Scientist: The target is a DUF4286 domain-containing protein from Planctomycetota: MGIDGLHLDPGDDRHRNTKCRIRRLMTYRYTVRAFFEHEGVADEWVRWLQEGHCREVLDGGARSAEILEIEDVENGFEVRYDFPDKAGFERYERTHAPSLREEGLARFPTERGITYERACGCVIHVEG
The starting nanobody, numbered sequentially along its chain, is: EVQLVESGGGLVQAGGSLRLSCVASGIDPDNFIIAWYRQPPGNERDWVATITPRGTYYADSVKGRFTVSRDNAKNTLYLQMNSLEPEDTATYYCWDVLNKIWGQGTLVTVSS

Computed backbone of the complex, before any changes:
Amino acid sequence: MGIDGLHLDPGDDRHRNTKCRIRRLMTYRYTVRAFFEHEGVADEWVRWLQEGHCREVLDGGARSAEILEIEDVENGFEVRYDFPDKAGFERYERTHAPSLREEGLARFPTERGITYERACGCVIHVEG
Amino acid sequence: EVQLVESGGGLVQAGGSLRLSCVASGIDPDNFIIAWYRQPPGNERDWVATITPRGTYYADSVKGRFTVSRDNAKNTLYLQMNSLEPEDTATYYCWDVLNKIWGQGTLVTVSS
């Protein structure tokens, strides 16, 4: 219910969990989208990610973090974290995510005009 | 039931200091997120600072000048405001992030 505390996200989807379990040695991607009513709050959030928060998620086991600005959406952003596998993401969720989620709620609760969407899943194909 | 009551506002000259209090009843001392917000005249509420059992967090505009703290014995949260500027003039509110409860506010006026 907080910033990335939407518990109703993919973790509760039995079909997604089962599919990811079958492919659990594949890269596991955790994605957060945020949409802001106020440009100033969005700028603050992006800066917070850039100046430390992304590094903390990497310290928690992610191998990469990417922030993108969503085209054709006013004040819309997406951050993508790739973990080595699902087990790595689950370790992050137990060991690092609780304190990081608390900081996110403390700074960027939805009451600041923010809507969050979260998704996670296995990367099942890469072409290139 | 959570209730928040702010006090300590008043008129202060630029460069001065003021301490605001937020008496918070009904909160869980081990699991709370209480924020200070302020609403300048004619403007929207802006985030100022937040306190949890594990830490404190500040907006860039007040970092180094304002400090949040808690007196466990009194169920009271404080906002110590130092080096006040006219831009700090606002009604200051406590907000309980988890229970979604606002206090009624206390007015701070900083004169030049």

Colleague: Every structure and outcome here is a computed prediction, with no laboratory measurement behind it.

Scientist: What do the nanobody substitutions I33M, T56A and V97I do? I33 in CDR1 rests against target E102, L105 and A106. T56 in CDR2 has no lasting contact, and V97 in CDR3 grazes target L105 and P109.

Colleague: This variant scores above the start and becomes the reference, carrying all three forward. M33 keeps the same partners, A56 stays uninvolved, and I97 packs against L105. Isoleucine's extra carbon may improve that hydrophobic fit, though the credit can't be divided.

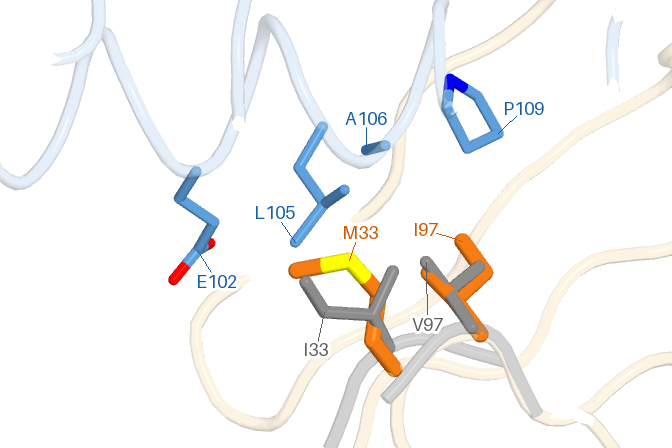
I33M and V97I near target E102, L105, A106 and P109, with old side chains gray, new ones orange and target residues blue. In every panel, a dashed line is a polar contact in that particular model; the discussion ignores those that don't recur across predictions.

Scientist: What about N31D and I34L in CDR1, where neither residue steadily touches the target?

Colleague: The predicted effect is about neutral, so the reference stays. The replacements make no lasting contact either, which may explain it.

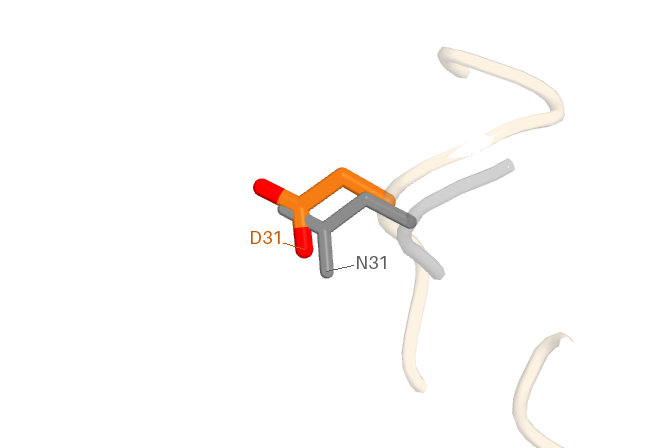
N31D, with no target residue close enough to draw.

Scientist: And T50P, T52H and I97D? In CDR2, T50 packs and hydrogen-bonds with target A106, through its backbone, while T52 does both with target E102. I97 lies against target L105.

Colleague: That scores far below the reference, with no reliable binding mode. Losing two threonine hydroxyls and putting a charge beside a leucine could each contribute.

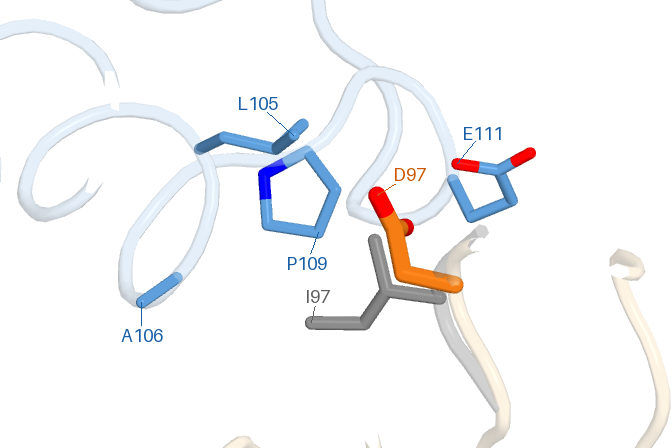
I97D overlaid on the reference pose, near target L105, A106, P109 and E111.

Scientist: Suppose T50V, at the target's A106 contact, comes with R54Y in CDR2, where arginine forms a salt bridge with target E102.

Colleague: The pair is predicted to destabilize the complex greatly, leaving the nanobody's placement uncertain. Valine has threonine's shape without its hydroxyl, and tyrosine lacks arginine's charge, so two polar links are probably forfeited.

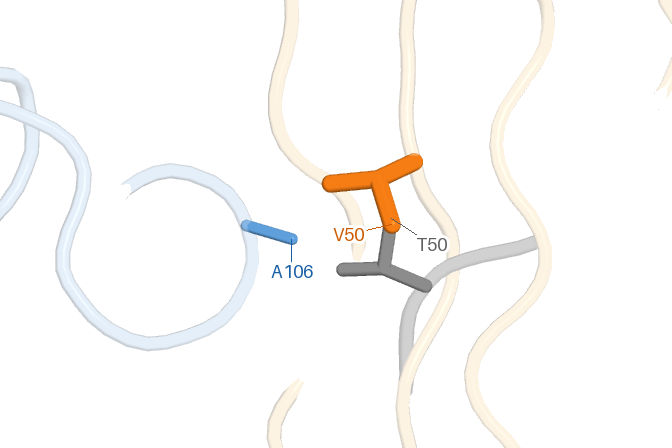
T50V beside target A106.

Scientist: How do T52D, Y57I and L98S fare? T52 and Y57, both in CDR2, hydrogen-bond to target E102, and Y57 also covers target E103 and A106. L98 in CDR3 brushes target L105.

Colleague: They are expected to hurt badly, and no dependable pose emerges. Aspartate could repel E102, while isoleucine offers neither tyrosine's ring nor its hydroxyl.

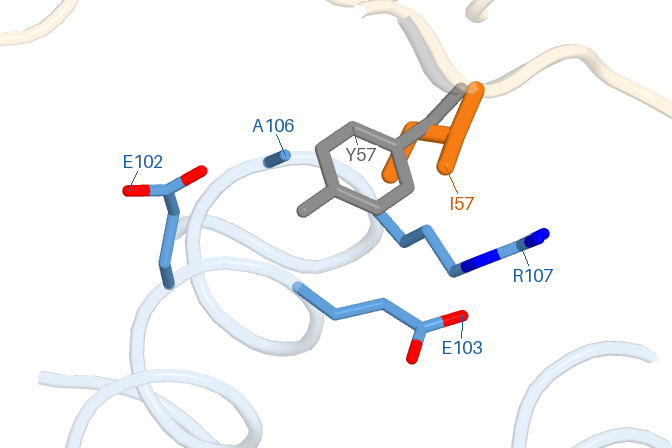
Y57I overlaid on the reference pose, near target E102, E103, A106 and R107.

Scientist: Take Y57D, I97M and L98I. The tyrosine meets target E102, E103 and A106, and the other two sit by target L105.

Colleague: The predicted effect is strongly negative, without a trustworthy pose. The CDR3 substitutions stay hydrophobic, so a carboxylate near two glutamates is the likelier culprit, though it isn't isolated.

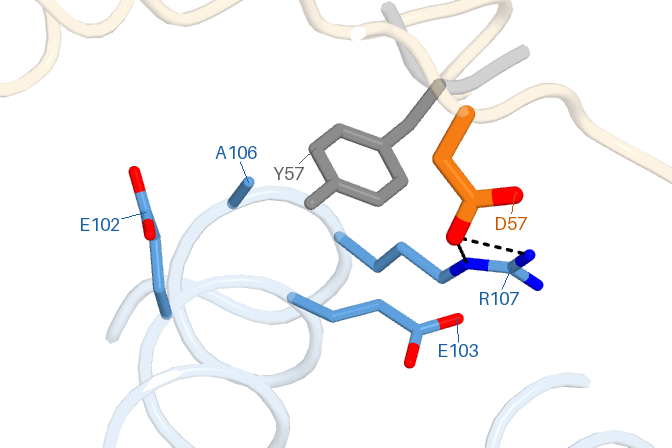
Y57D near target E102, E103, A106 and R107.

Scientist: What if Y57H puts a different ring at that same spot, alongside Y58V, whose tyrosine only skims target R107?

Colleague: The variant scores below the reference. H57 lies against target E103 and R107, losing the E102 hydrogen bond and the A106 packing, while V58 still skims R107. The smaller ring may lack the reach.

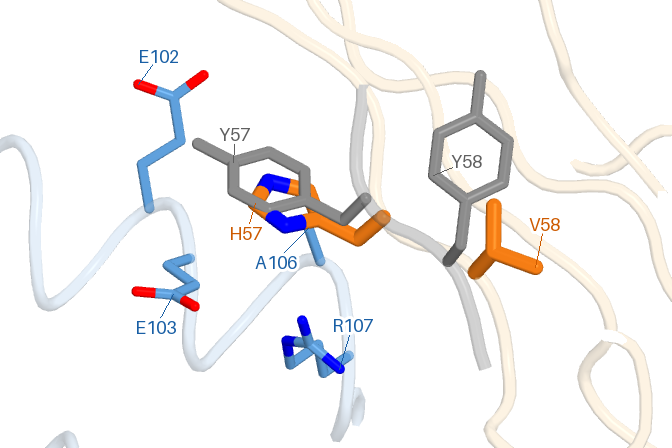
Y57H and Y58V near target E102, E103, A106 and R107.

Scientist: Consider T50P, T52H and R54A, at the residues holding target A106 and E102.

Colleague: Together they are expected to hurt. The nanobody adopts a different pose, in which none of the three keeps a steady contact. Those polar links plausibly set its orientation.

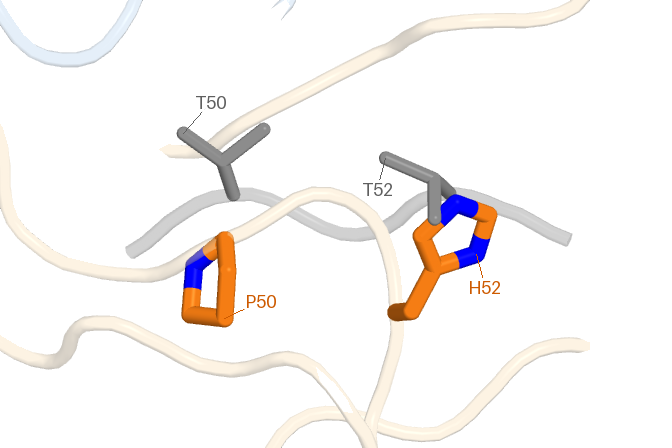
T50P and T52H with the reference nanobody overlaid on the new pose, and no target residue close enough to draw.

Scientist: How about M33L with N99R? M33 spans target E102, L105 and A106, while N99 in CDR3 has no regular partner.

Colleague: The predicted effect is negative. L33 retains L105 and A106 but loses E102, and R99 finds no partner. Leucine may fit this patch less well than methionine, although the added charge could also matter.

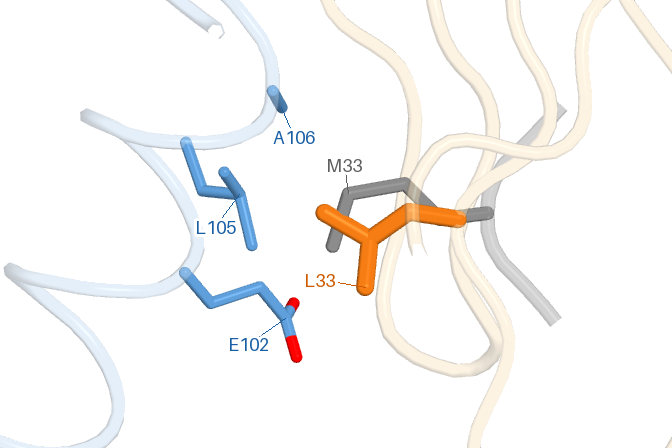
M33L beside target E102, L105 and A106.

Scientist: What happens with T50I and T52R, where the threonines hydrogen-bond to target A106 and E102?

Colleague: This variant falls far below the reference and has no convincing pose. Arginine might seem suited to glutamate, but both replacements are bulkier and may crowd a close fit.

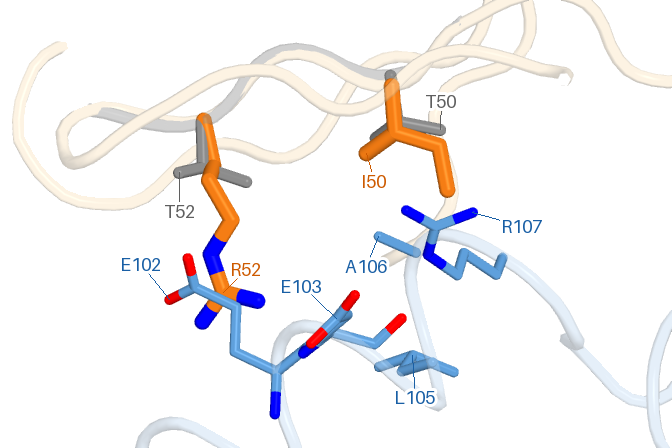
T50I and T52R overlaid on the reference pose, near target E102, E103, L105, A106 and R107.

Scientist: And T50L with I97V, at the contacts with target A106 and L105 respectively?

Colleague: They are predicted to destabilize the complex severely, with no clear docking arrangement. The starting design docks with V97, so suspicion falls mainly on leucine, which cannot supply T50's side-chain hydrogen bond.

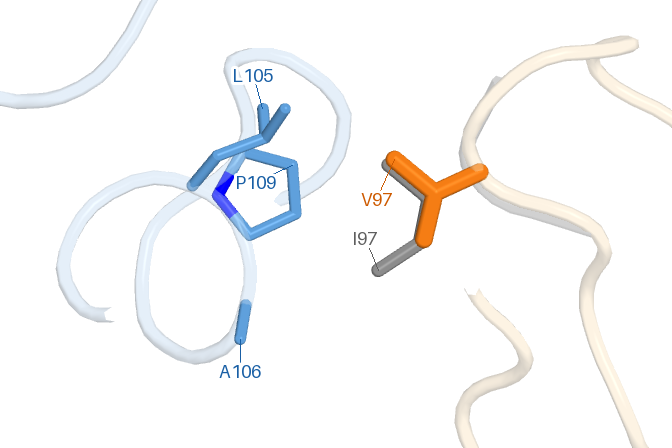
I97V overlaid on the reference pose, near target L105, A106 and P109.

Scientist: What of P29D in CDR1 and N99T in CDR3? Neither residue has a steady target contact.

Colleague: The pair is predicted to stabilize the complex, and this variant becomes the reference, with both retained. D29 and T99 have no steady contacts either, so their contacts don't explain the gain. An effect on loop shape is only a guess.

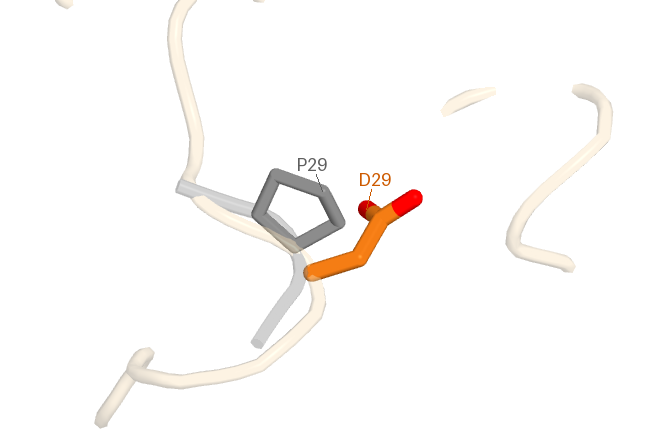
P29D, with no target residue close enough to draw.

Scientist: From there, how do T50V, T52N and Y58D look? The threonines bond to target A106 and E102, and Y58 lightly touches target R107.

Colleague: They score far below the new reference, with the pose unresolved. Valine lacks the hydroxyl, and asparagine, though polar, may present its donor in the wrong place.

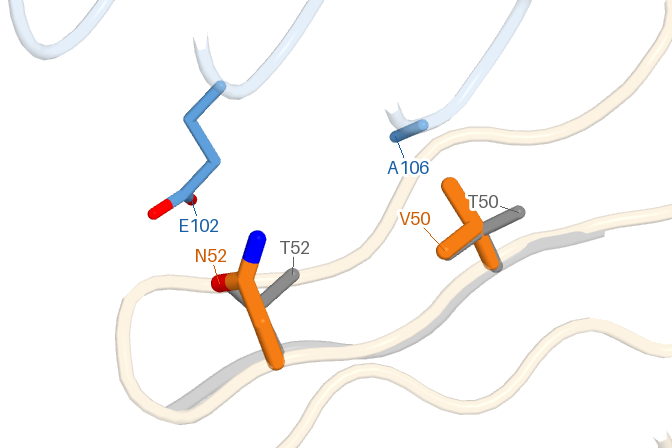
T50V and T52N overlaid on the reference pose, near target E102 and A106.

Scientist: Suppose M33L, over target E102, L105 and A106, is paired with W95R. That CDR3 tryptophan rests on target P109 and E111.

Colleague: The predicted effect is strongly negative. R95 forms a salt bridge with E111 but loses P109, and both L33 and nanobody R54 lose packing against E102. Nanobody Y37 gains packing and a hydrogen bond with E111, and I97 reaches P109. The new links apparently don't replace the broad ring, though M33L may share the blame.

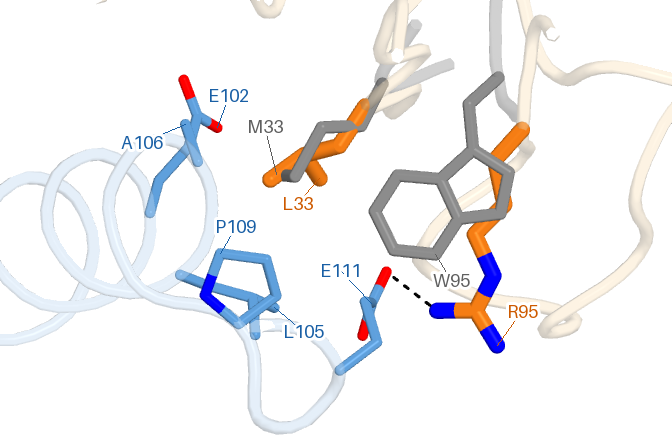
M33L and W95R near target E102, L105, A106, P109 and E111.

Scientist: What about R54Y, Y57D and K100R? R54 packs and pairs with target E102, Y57 now just packs against target E103 and A106, and K100 in CDR3 forms a salt bridge with target E111.

Colleague: Expect them to hurt greatly, with no credible pose predicted. K100R preserves its charge, but the others remove a positive charge and add a negative one beside two glutamates, probably a poor match.

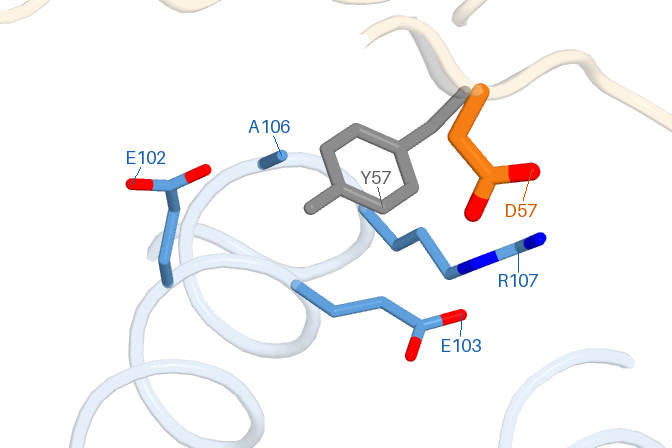
Y57D overlaid on the reference pose, near target E102, E103, A106 and R107.

Scientist: And T50G with Y57L? Both original residues touch target A106, and Y57 also touches target E103.

Colleague: The variant scores far below the reference. G50 loses contact, and L57 sits against target E103 and R107. Nanobody M33 leaves L105 and A106, and T52 loses its bond to E102. Meanwhile nanobody P53 meets target E102, and R54 reaches target E56 and S99. The nanobody seems to slip once its hold on A106 goes.

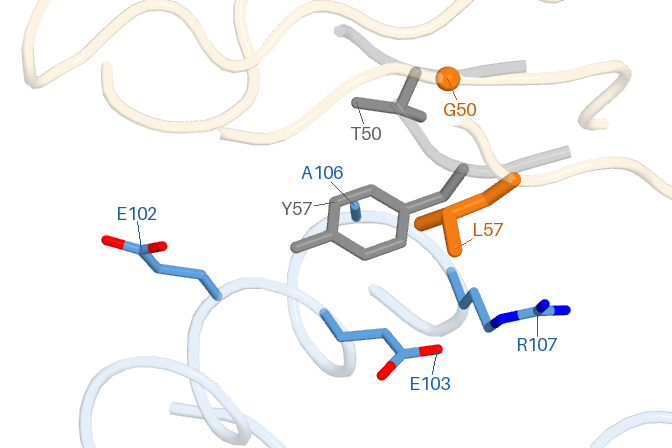
Y57L and T50G near target E102, E103, A106 and R107.

Scientist: How do T52S and Y57V do, given T52's hydrogen bond to target E102 and Y57's packing on target E103 and A106?

Colleague: A large destabilization is predicted, and no pose is well supported. Serine keeps a hydroxyl, so the lost aromatic surface may matter more, but threonine's methyl could count too.

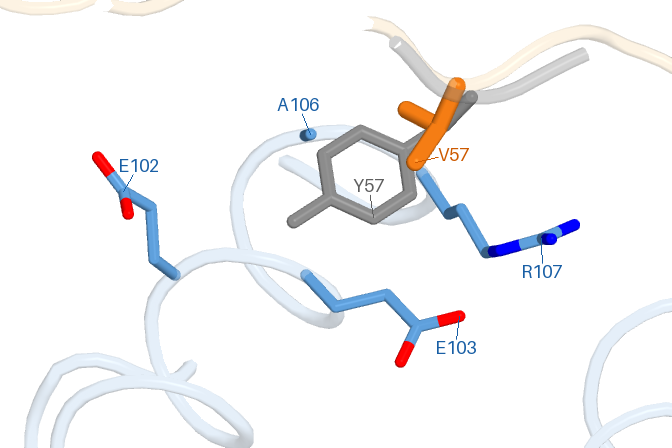
Y57V near target E102, E103, A106 and R107.

Scientist: Take T50V, R54I and I97F, whose original residues engage target A106, E102 and L105 respectively.

Colleague: These are expected to hurt considerably. V50 still touches A106, I54 meets target S99 and E102, and F97 covers L105 and P109. However, the T50 hydrogen bond and R54 salt bridge vanish. Nanobody W47 also loses its bond to the A106 backbone, W95 leaves P109, and nanobody D60 approaches the like-charged target E44. Hydrophobic packing seems a poor substitute for those polar links.

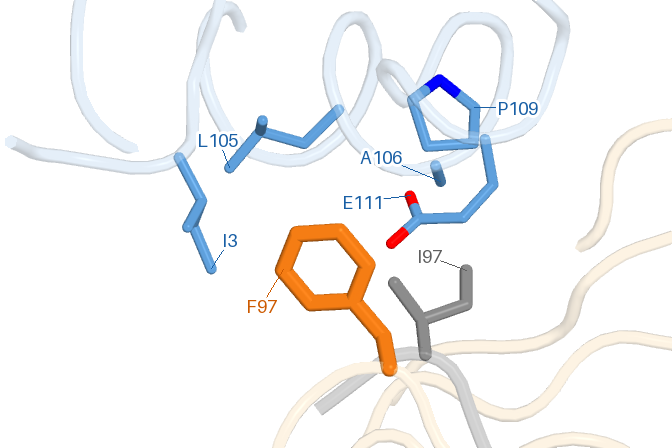
I97F near target I3, L105, A106, P109 and E111.

Scientist: What about T52I and Y57Q, where T52 bonds to target E102 and Y57 covers target E103 and A106?

Colleague: The predicted effect is heavily negative, with no settled placement. Isoleucine cannot donate the hydrogen bond and glutamine has no ring, so both contacts probably suffer.

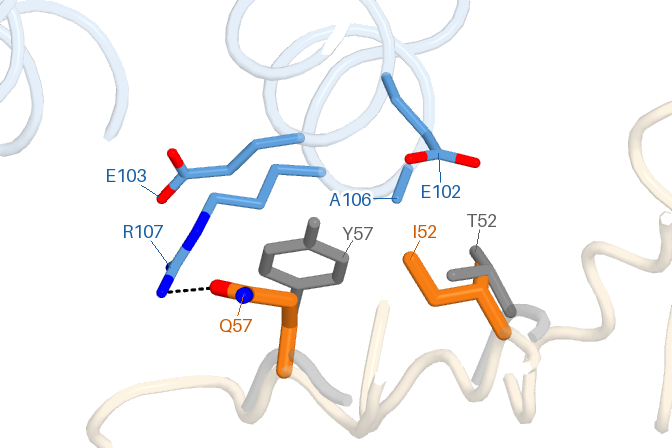
Y57Q and T52I near target E102, E103, A106 and R107.

Scientist: Which design comes out best overall?

Colleague: The one carrying P29D, I33M, T56A, V97I and N99T. It scores far above the start, with moderate confidence in its predicted interface. Its sequence is: EVQLVESGGGLVQAGGSLRLSCVASGIDDDNFMIAWYRQPPGNERDWVATITPRGAYYADSVKGRFTVSRDNAKNTLYLQMNSLEPEDTATYYCWDILTKIWGQGTLVTVSS

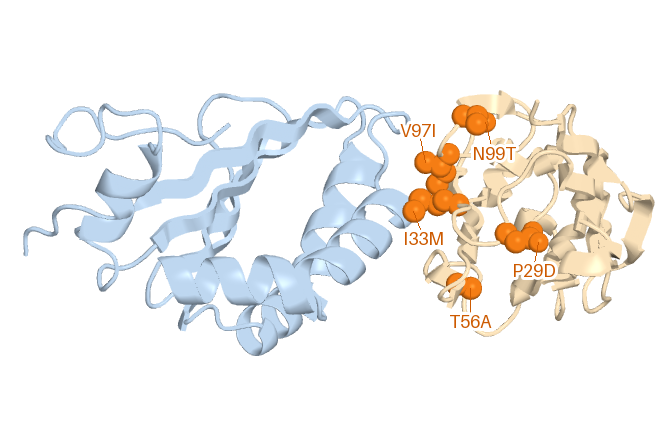
The whole final complex, with the target pale blue, the nanobody pale orange and side chains that differ from the start as orange spheres.

Scientist: So what does this target want from a binder?

Colleague: The predictions favor a close fit along the target helix from E102 to R107. On the nanobody, that means small, hydroxyl-bearing T50 and T52 for target A106 and E102, positive R54 for E102, and aromatic Y57 over E103 and A106. Hydrophobic M33 and I97 cover L105.

At the neighboring target loop, nanobody W95 lies on P109 and E111, and K100 pairs with E111. The framework contributes too, though it is never varied. Nanobody Y37 and W47 pack against target R112, and W47 also meets R107 and the A106 backbone. Nanobody D60 pairs with target R47, and nanobody E44 hydrogen-bonds to target H38.

The predictions disfavor replacing T50, T52, R54, Y57 or W95, and especially warn against losing polar links or placing acids near the target's glutamates. Since every variant combines substitutions, these preferences are inferred from patterns and aren't established for any single residue.